User: How does this nanobody sit on its target, an antibiotic biosynthesis monooxygenase from Alphaproteobacteria?

Target: MIDETPSSGPILRMFQVRTKPGRAAELIGKFGVTSAKVVRGHPGNQGYFYGYGVGSNEDYVVFTSVWRDLEAVKARFGDAWRESFLPPGYEDLIEDCSIHHIDVGSGWHVDLARDI

Starting nanobody: DVQLVESGGGLVQPGGSLRLSCAYSGSTSNIFDMDWYRQAPGKERELVAGILFWTRTGADSTNYADSVKGRFTISRDSAKNTVYLQMNSLKPEDTAVYYCNADKVEDDEVYDYWGQGTQVTVSS

The two are predicted to dock like this:
Amino acid sequence: MIDETPSSGPILRMFQVRTKPGRAAELIGKFGVTSAKVVRGHPGNQGYFYGYGVGSNEDYVVFTSVWRDLEAVKARFGDAWRESFLPPGYEDLIEDCSIHHIDVGSGWHVDLARDI
Amino acid sequence: DVQLVESGGGLVQPGGSLRLSCAYSGSTSNIFDMDWYRQAPGKERELVAGILFWTRTGADSTNYADSVKGRFTISRDSAKNTVYLQMNSLKPEDTAVYYCNADKVEDDEVYDYWGQGTQVTVSS
């Protein structure tokens, strides 16, 4: 196991999926229910977002959860935190998938216009 | 349609050990997560340990609250439909009602289920 550098956070846990043809909408539905339940309300979770790929990425979907720090990710996902967690029903929709963790504490910025 | 029954609680001296069991029955095939929580009098219910039912890697993932790491071990015997919490080196601050919780997927909904709880008392 590689030693972990303390993270400044937030940490994005990005679950990226190439679905089987025509199955992206079905998996997006499961993201809003099942993946949301896996993360929402757990200590250190700060939210999540998900969506479709656009253009030539129409069978790609991403579920990203936001965590205070890497320790919060490990508190939820345990020793296998580097691996994709697939709730029941996901594997049948997936051609392949990956999981990545991104420390965005070194540079991020968001301007959102609430009235648009 | 999932029933959870905790057992194994009791009175134990500091430094002692207990093993809690949570037997799950009913329509259990799509359970994906089981946890132990505890609640001491006047306190909020807090997560103690959890087990994610991994299907792809062949091994369940376990996680623990900082206050119990190295002392408690969660495990699952899927042949017996039972999750265990092995509690070693018990301290008075571990005194609480311990609850089992399960999350299940059915028809694109997630249902969560709770047991009745089992009392653990750590006292001289």

Expert: All structures and outcomes here are computed, not measured. Numbering is sequential along each chain, and edits are always to the binder.

The binder's F32 in CDR1, with L52 and W54 in CDR2, surrounds target F85, while R56 rests against target L86. Binder D33 forms a salt bridge with target R76. CDR3 lies along a target helix, pairing D108 with its K30 and D112 with its K37.

User: How do F32->L, L52->I, R56->A and D108->Y alter recognition of the target?

Expert: Predicted recognition worsens. The pose shifts, L32 and I52 both leave target F85, A56 only grazes target L86, and Y108 gives up the salt bridge. Reduced hydrophobic coverage may matter, but no edit is isolated.

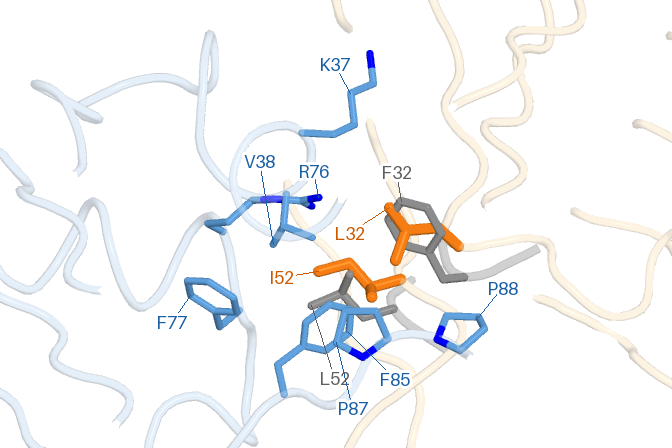
F32->L and L52->I near target V38, R76 and F85, with old side chains gray, new ones orange and target residues blue. Each close-up shows one of several predicted models, with close polar atoms joined by dashes; the description keeps to bonds found in a majority of the models.

User: Is the variant with F32->S, D33->L, W54->F and D112->S a stronger binder?

Expert: No, it is predicted to be much weaker. It has no reliable placement, so its contacts are unknown. The edits remove a ring that touched target F85, shrink another, and drop the acids paired with target R76 and K37.

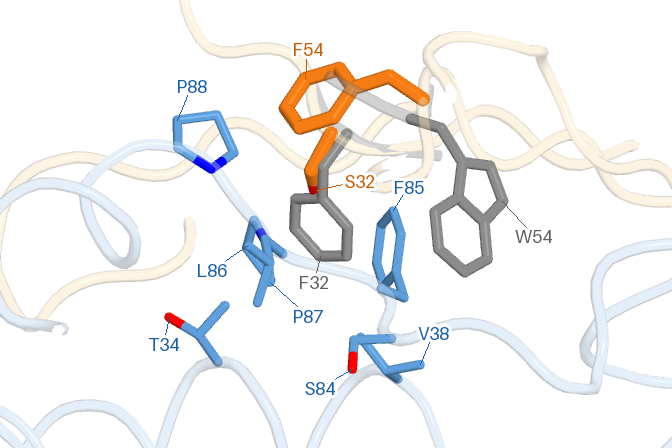
W54->F and F32->S near target V38, F85 and P88.

User: How does the variant with N30->M, F32->V, W54->R and V105->Y fare against the current lead?

Expert: It fares worse in the prediction, again with an uncertain pose. Losing both aromatic rings beside target F85 is a plausible cause.

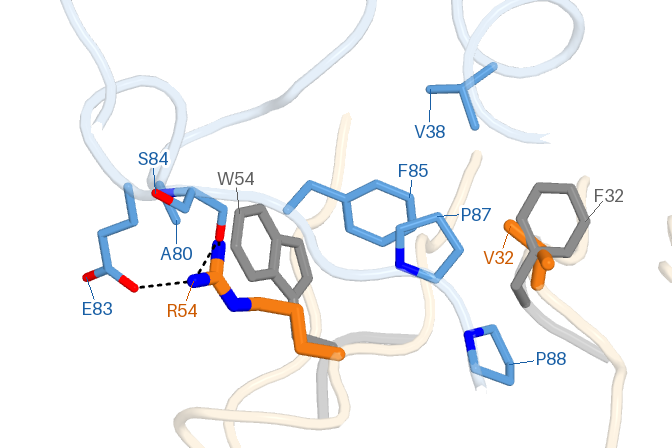
W54->R and F32->V near target V38, E83 and F85.

User: What do L52->Y, W54->I, T55->N and V110->M do to recognition?

Expert: Predicted recognition worsens sharply, and no dependable pose emerges. L52 and W54 previously met target F85, and V110 the helix at target V33, T34 and K37, so both surfaces may be disturbed.

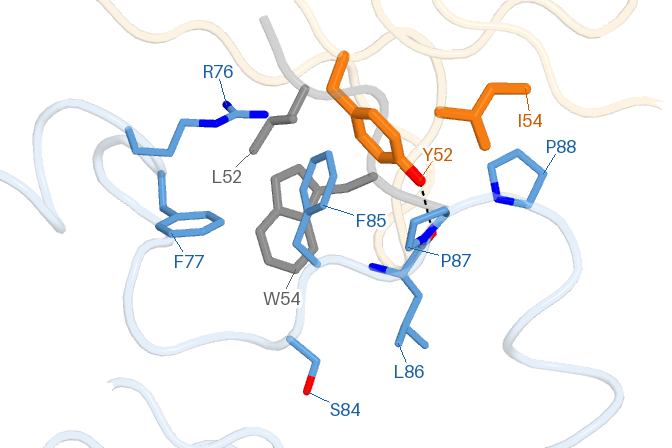
L52->Y and W54->I near target R76, F77 and F85.

User: Does D103->E, in CDR3, make a stronger binder?

Expert: No, it is expected to bind about as well. The longer acid leaves target K37 and just brushes R76. CDR2 trades some packing for backbone hydrogen bonds to target S84 and L86, with no net benefit.

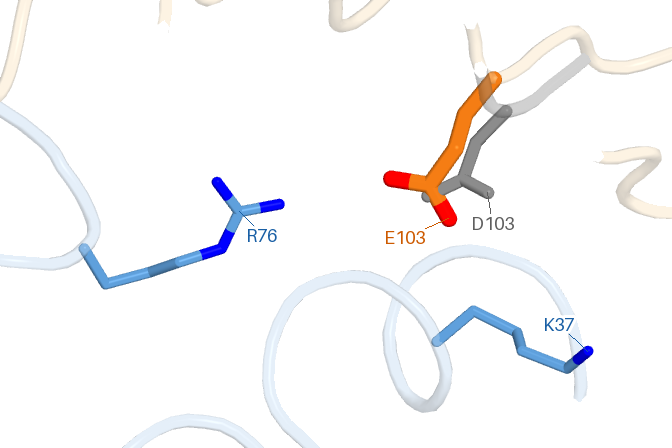
D103->E near target K37 and R76.

User: How does F32->Y fare?

Expert: It fares better in the prediction and becomes the current lead. Tyrosine keeps the ring against target V38 and F85, though it leaves T34 and P88. The gain may be indirect: binder W54 now reaches target P88 and bonds backbone to backbone with L86, while binder T55 hydrogen-bonds to target E83.

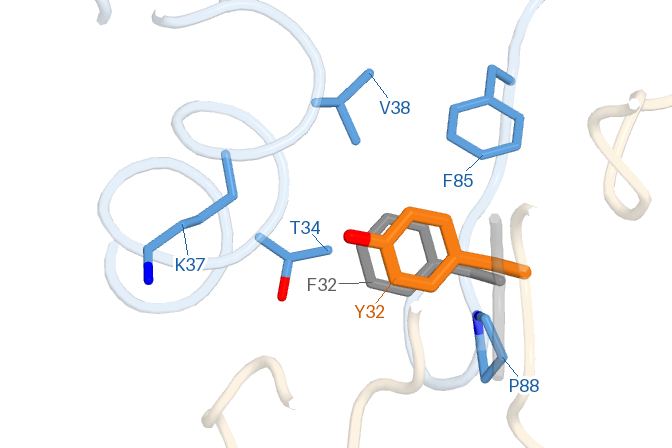
F32->Y near target T34, V38, F85 and P88.

User: How does R56->H alter recognition?

Expert: Predicted recognition worsens. In the current lead, R56 hydrogen-bonds with target E83, S84 and C97. Histidine stays against S84 and L86 but loses E83 and C97, the latter probably because it is shorter.

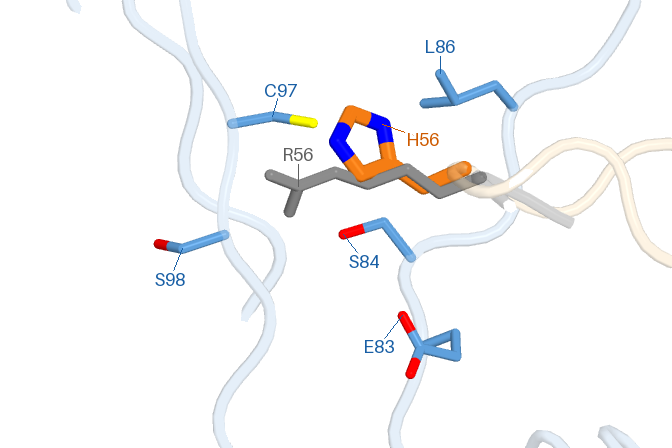
R56->H near target E83, S84, L86 and C97.

User: Do W54->R, T55->S, V105->D and D108->A give a stronger binder?

Expert: No, a weaker one is predicted. In a shifted pose, R54 still touches target F85 but brings its positive charge near target R13. S55 switches from target E83 to E91, and D105 takes over the salt bridge to target K30 from position 108. These new polar links apparently fail to offset the disruption.

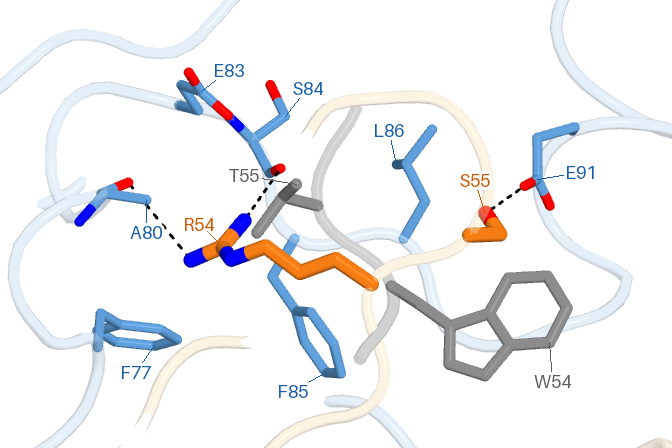
W54->R and T55->S near target E83, F85 and E91.

User: How does D33->E compare with the current lead?

Expert: It fares about equally in the prediction. Either acid forms the salt bridge with target R76, so the extra length seems tolerated. D33 stays.

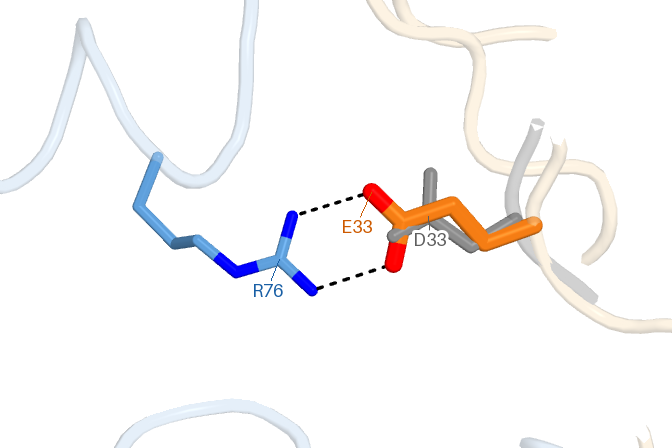
D33->E beside target R76.

User: How do N30->I, L52->F, W54->M and R56->N affect recognition?

Expert: Predicted recognition becomes far worse. F52 adds contact with target V38 and R76, but binder Y32 loses V38, perhaps crowded out. I30 hardly meets target P88, M54 retains only target F85, and N56 loses target E83 and C97.

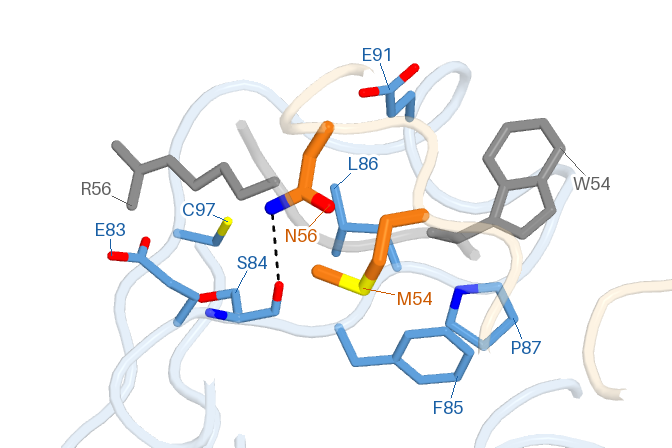
R56->N and W54->M near target E83, F85, L86 and C97.

User: Is R56->N alone a stronger binder?

Expert: No, it is modelled as weaker. Asparagine touches target L86 without any of arginine's hydrogen bonds, and those from binder W54 and T55 also disappear. In this setting, arginine seems to help hold the loop in place.

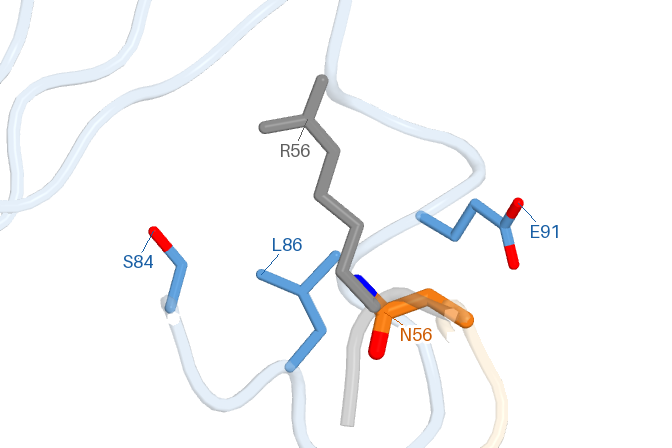
R56->N near target S84, L86 and E91, with the old binder overlaid on the new pose.

User: How does the variant with N30->G, W54->Y, R56->H and T57->I fare?

Expert: It fares better in the prediction, and all these edits pass into the current lead. Y54 lies along target A80, E83, S84 and F85, where tryptophan met F85, L86 and P88. H56 hydrogen-bonds to the backbone of target S84, and I57 touches target E83 without threonine's hydrogen bonds. G30 largely leaves target P88, which binder Y32 regains. No single edit can take the credit, and since R56->H alone is unfavorable, its neighbors probably matter.

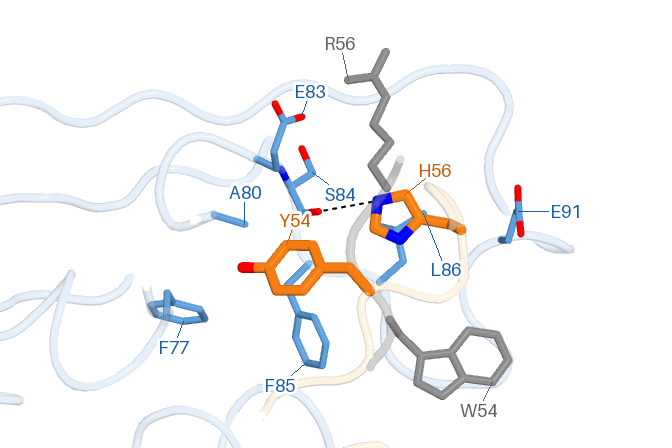
W54->Y and R56->H near target A80, E83, S84, F85 and L86.

User: Does D33->E alter recognition in this new setting?

Expert: Predicted recognition is essentially unchanged. The salt bridge to target R76 persists, while binder N63 slips off target A75. D33 again stays.

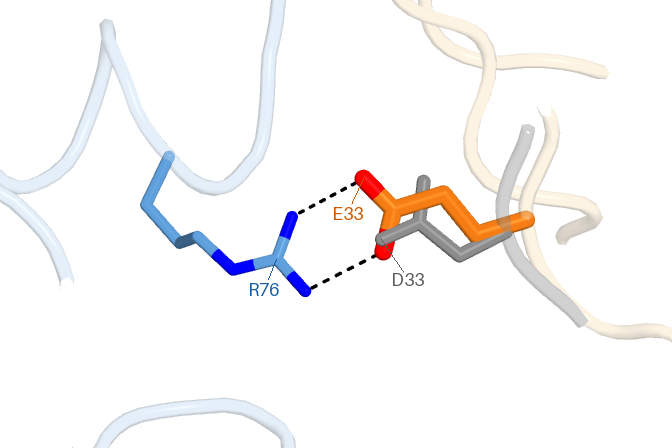
D33->E next to target R76.

User: Does Y54->K strengthen binding?

Expert: No, weaker binding is predicted. Lysine finds no lasting partner, and binder H56 and I57 lose their links to target S84 and E83. A flexible, charged chain seems a poor substitute for a ring lying against the target loop.

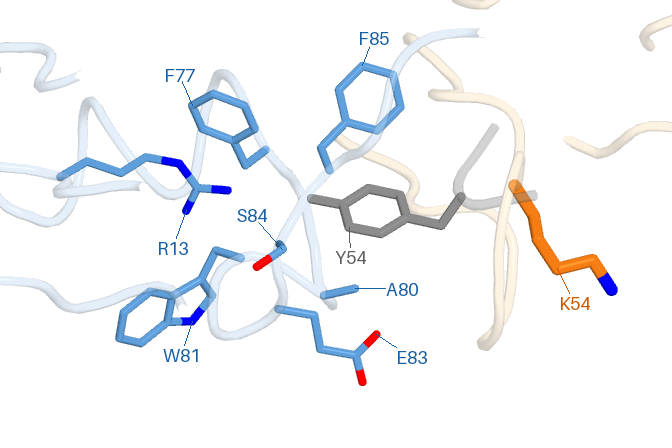
Y54->K near target R13, A80, E83, S84 and F85.

User: How do Y32->W, D33->N, L52->M and E109->Y fare together?

Expert: About equally in the prediction, so the current lead stands. W32 keeps target V38, F85 and P88, M52 keeps target F77 and F85, and position 109 remains peripheral. N33 loses the salt bridge to target R76, so that pairing may be dispensable, unless the other edits compensate.

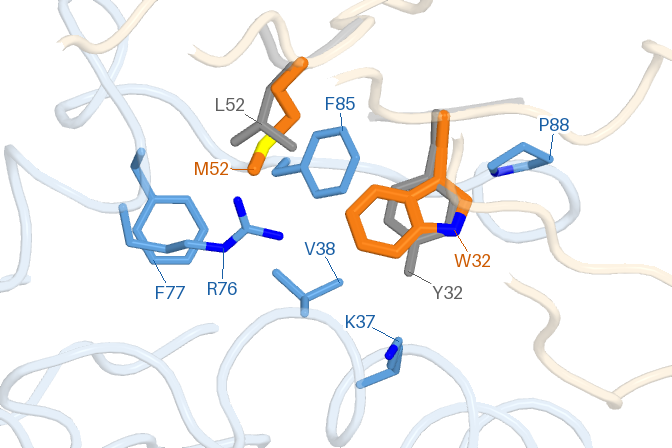
Y32->W and L52->M near target V38, F77, F85 and P88.

User: What happens to recognition with S29->L, D33->E, L52->R and T55->K?

Expert: It is predicted to worsen greatly. L29 and K55 stay clear of the target, and E33 keeps its salt bridge. R52 is the likeliest cause: despite hydrogen-bonding to the target backbone, it puts a positive charge beside target R76, F77 and F85. Binder S61 and T62 also lose bonds to target D79.

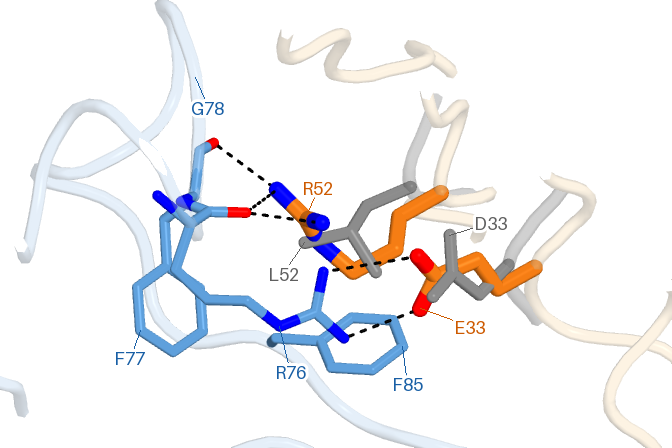
L52->R and D33->E near target R76, F77 and F85.

User: Is the Y32->V variant a stronger binder?

Expert: No, it is predicted to be far weaker. Valine keeps target P88 but loses V38 and F85. This lone edit suggests that the position needs a large side chain to span the target's helix and loop.

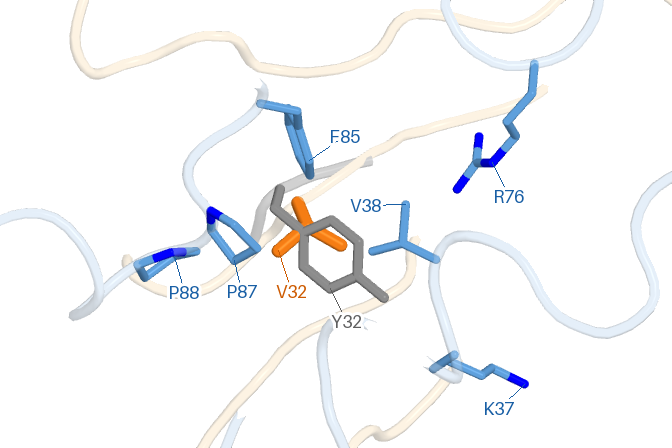
Y32->V near target V38, F85 and P88.

User: How does the variant with F53->R, H56->Y, D108->E and E109->F fare?

Expert: It fares worse in the prediction. Y56 reaches target C97 but drops the hydrogen bond to S84, and E108 loses the salt bridge to target K30. Positions 53 and 109 remain marginal, so the lost polar links may be responsible.

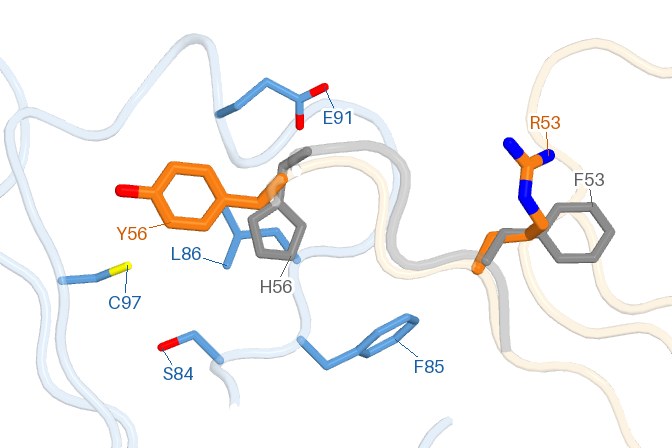
H56->Y and F53->R near target S84, F85, L86 and C97.

User: Which design is best overall, and what does this target want?

Expert: The best carries N30->G, F32->Y, W54->Y, R56->H and T57->I. It is predicted to be far better than the start, with moderate confidence in its interface.

Final nanobody: DVQLVESGGGLVQPGGSLRLSCAYSGSTSGIYDMDWYRQAPGKERELVAGILFYTHIGADSTNYADSVKGRFTISRDSAKNTVYLQMNSLKPEDTAVYYCNADKVEDDEVYDYWGQGTQVTVSS

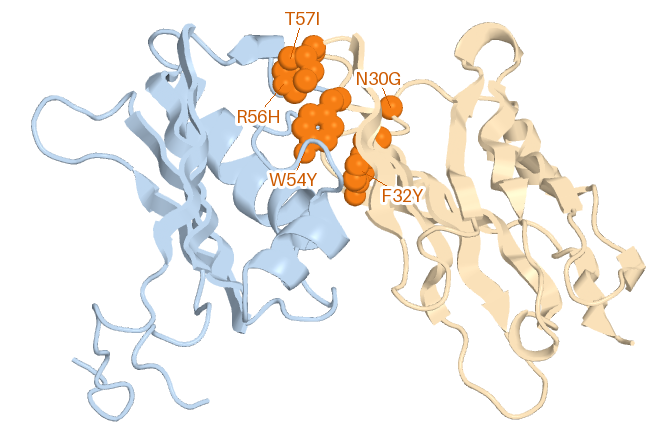
The final complex, with the target pale blue, the binder pale orange and side chains that differ from the start as orange spheres.

The predictions favor enclosing target F85 with a large aromatic at binder position 32, leucine or perhaps methionine at 52, and tyrosine or tryptophan at 54. Position 56 depends on its neighbors: arginine suits W54, while histidine works alongside Y54 and I57, each bonding to target S84.

Around that core, the best design keeps an acid at 33 for target R76, with either length tolerated, and D108 for target K30. Its V105 and V110 lie against the target helix, and its framework S61 and T62 hydrogen-bond to target D79, though none of these last positions is tested alone.

The predictions argue against a small side chain at 32 or a positive charge at 54 and, on less direct evidence, against a positive charge or a bulky ring at 52.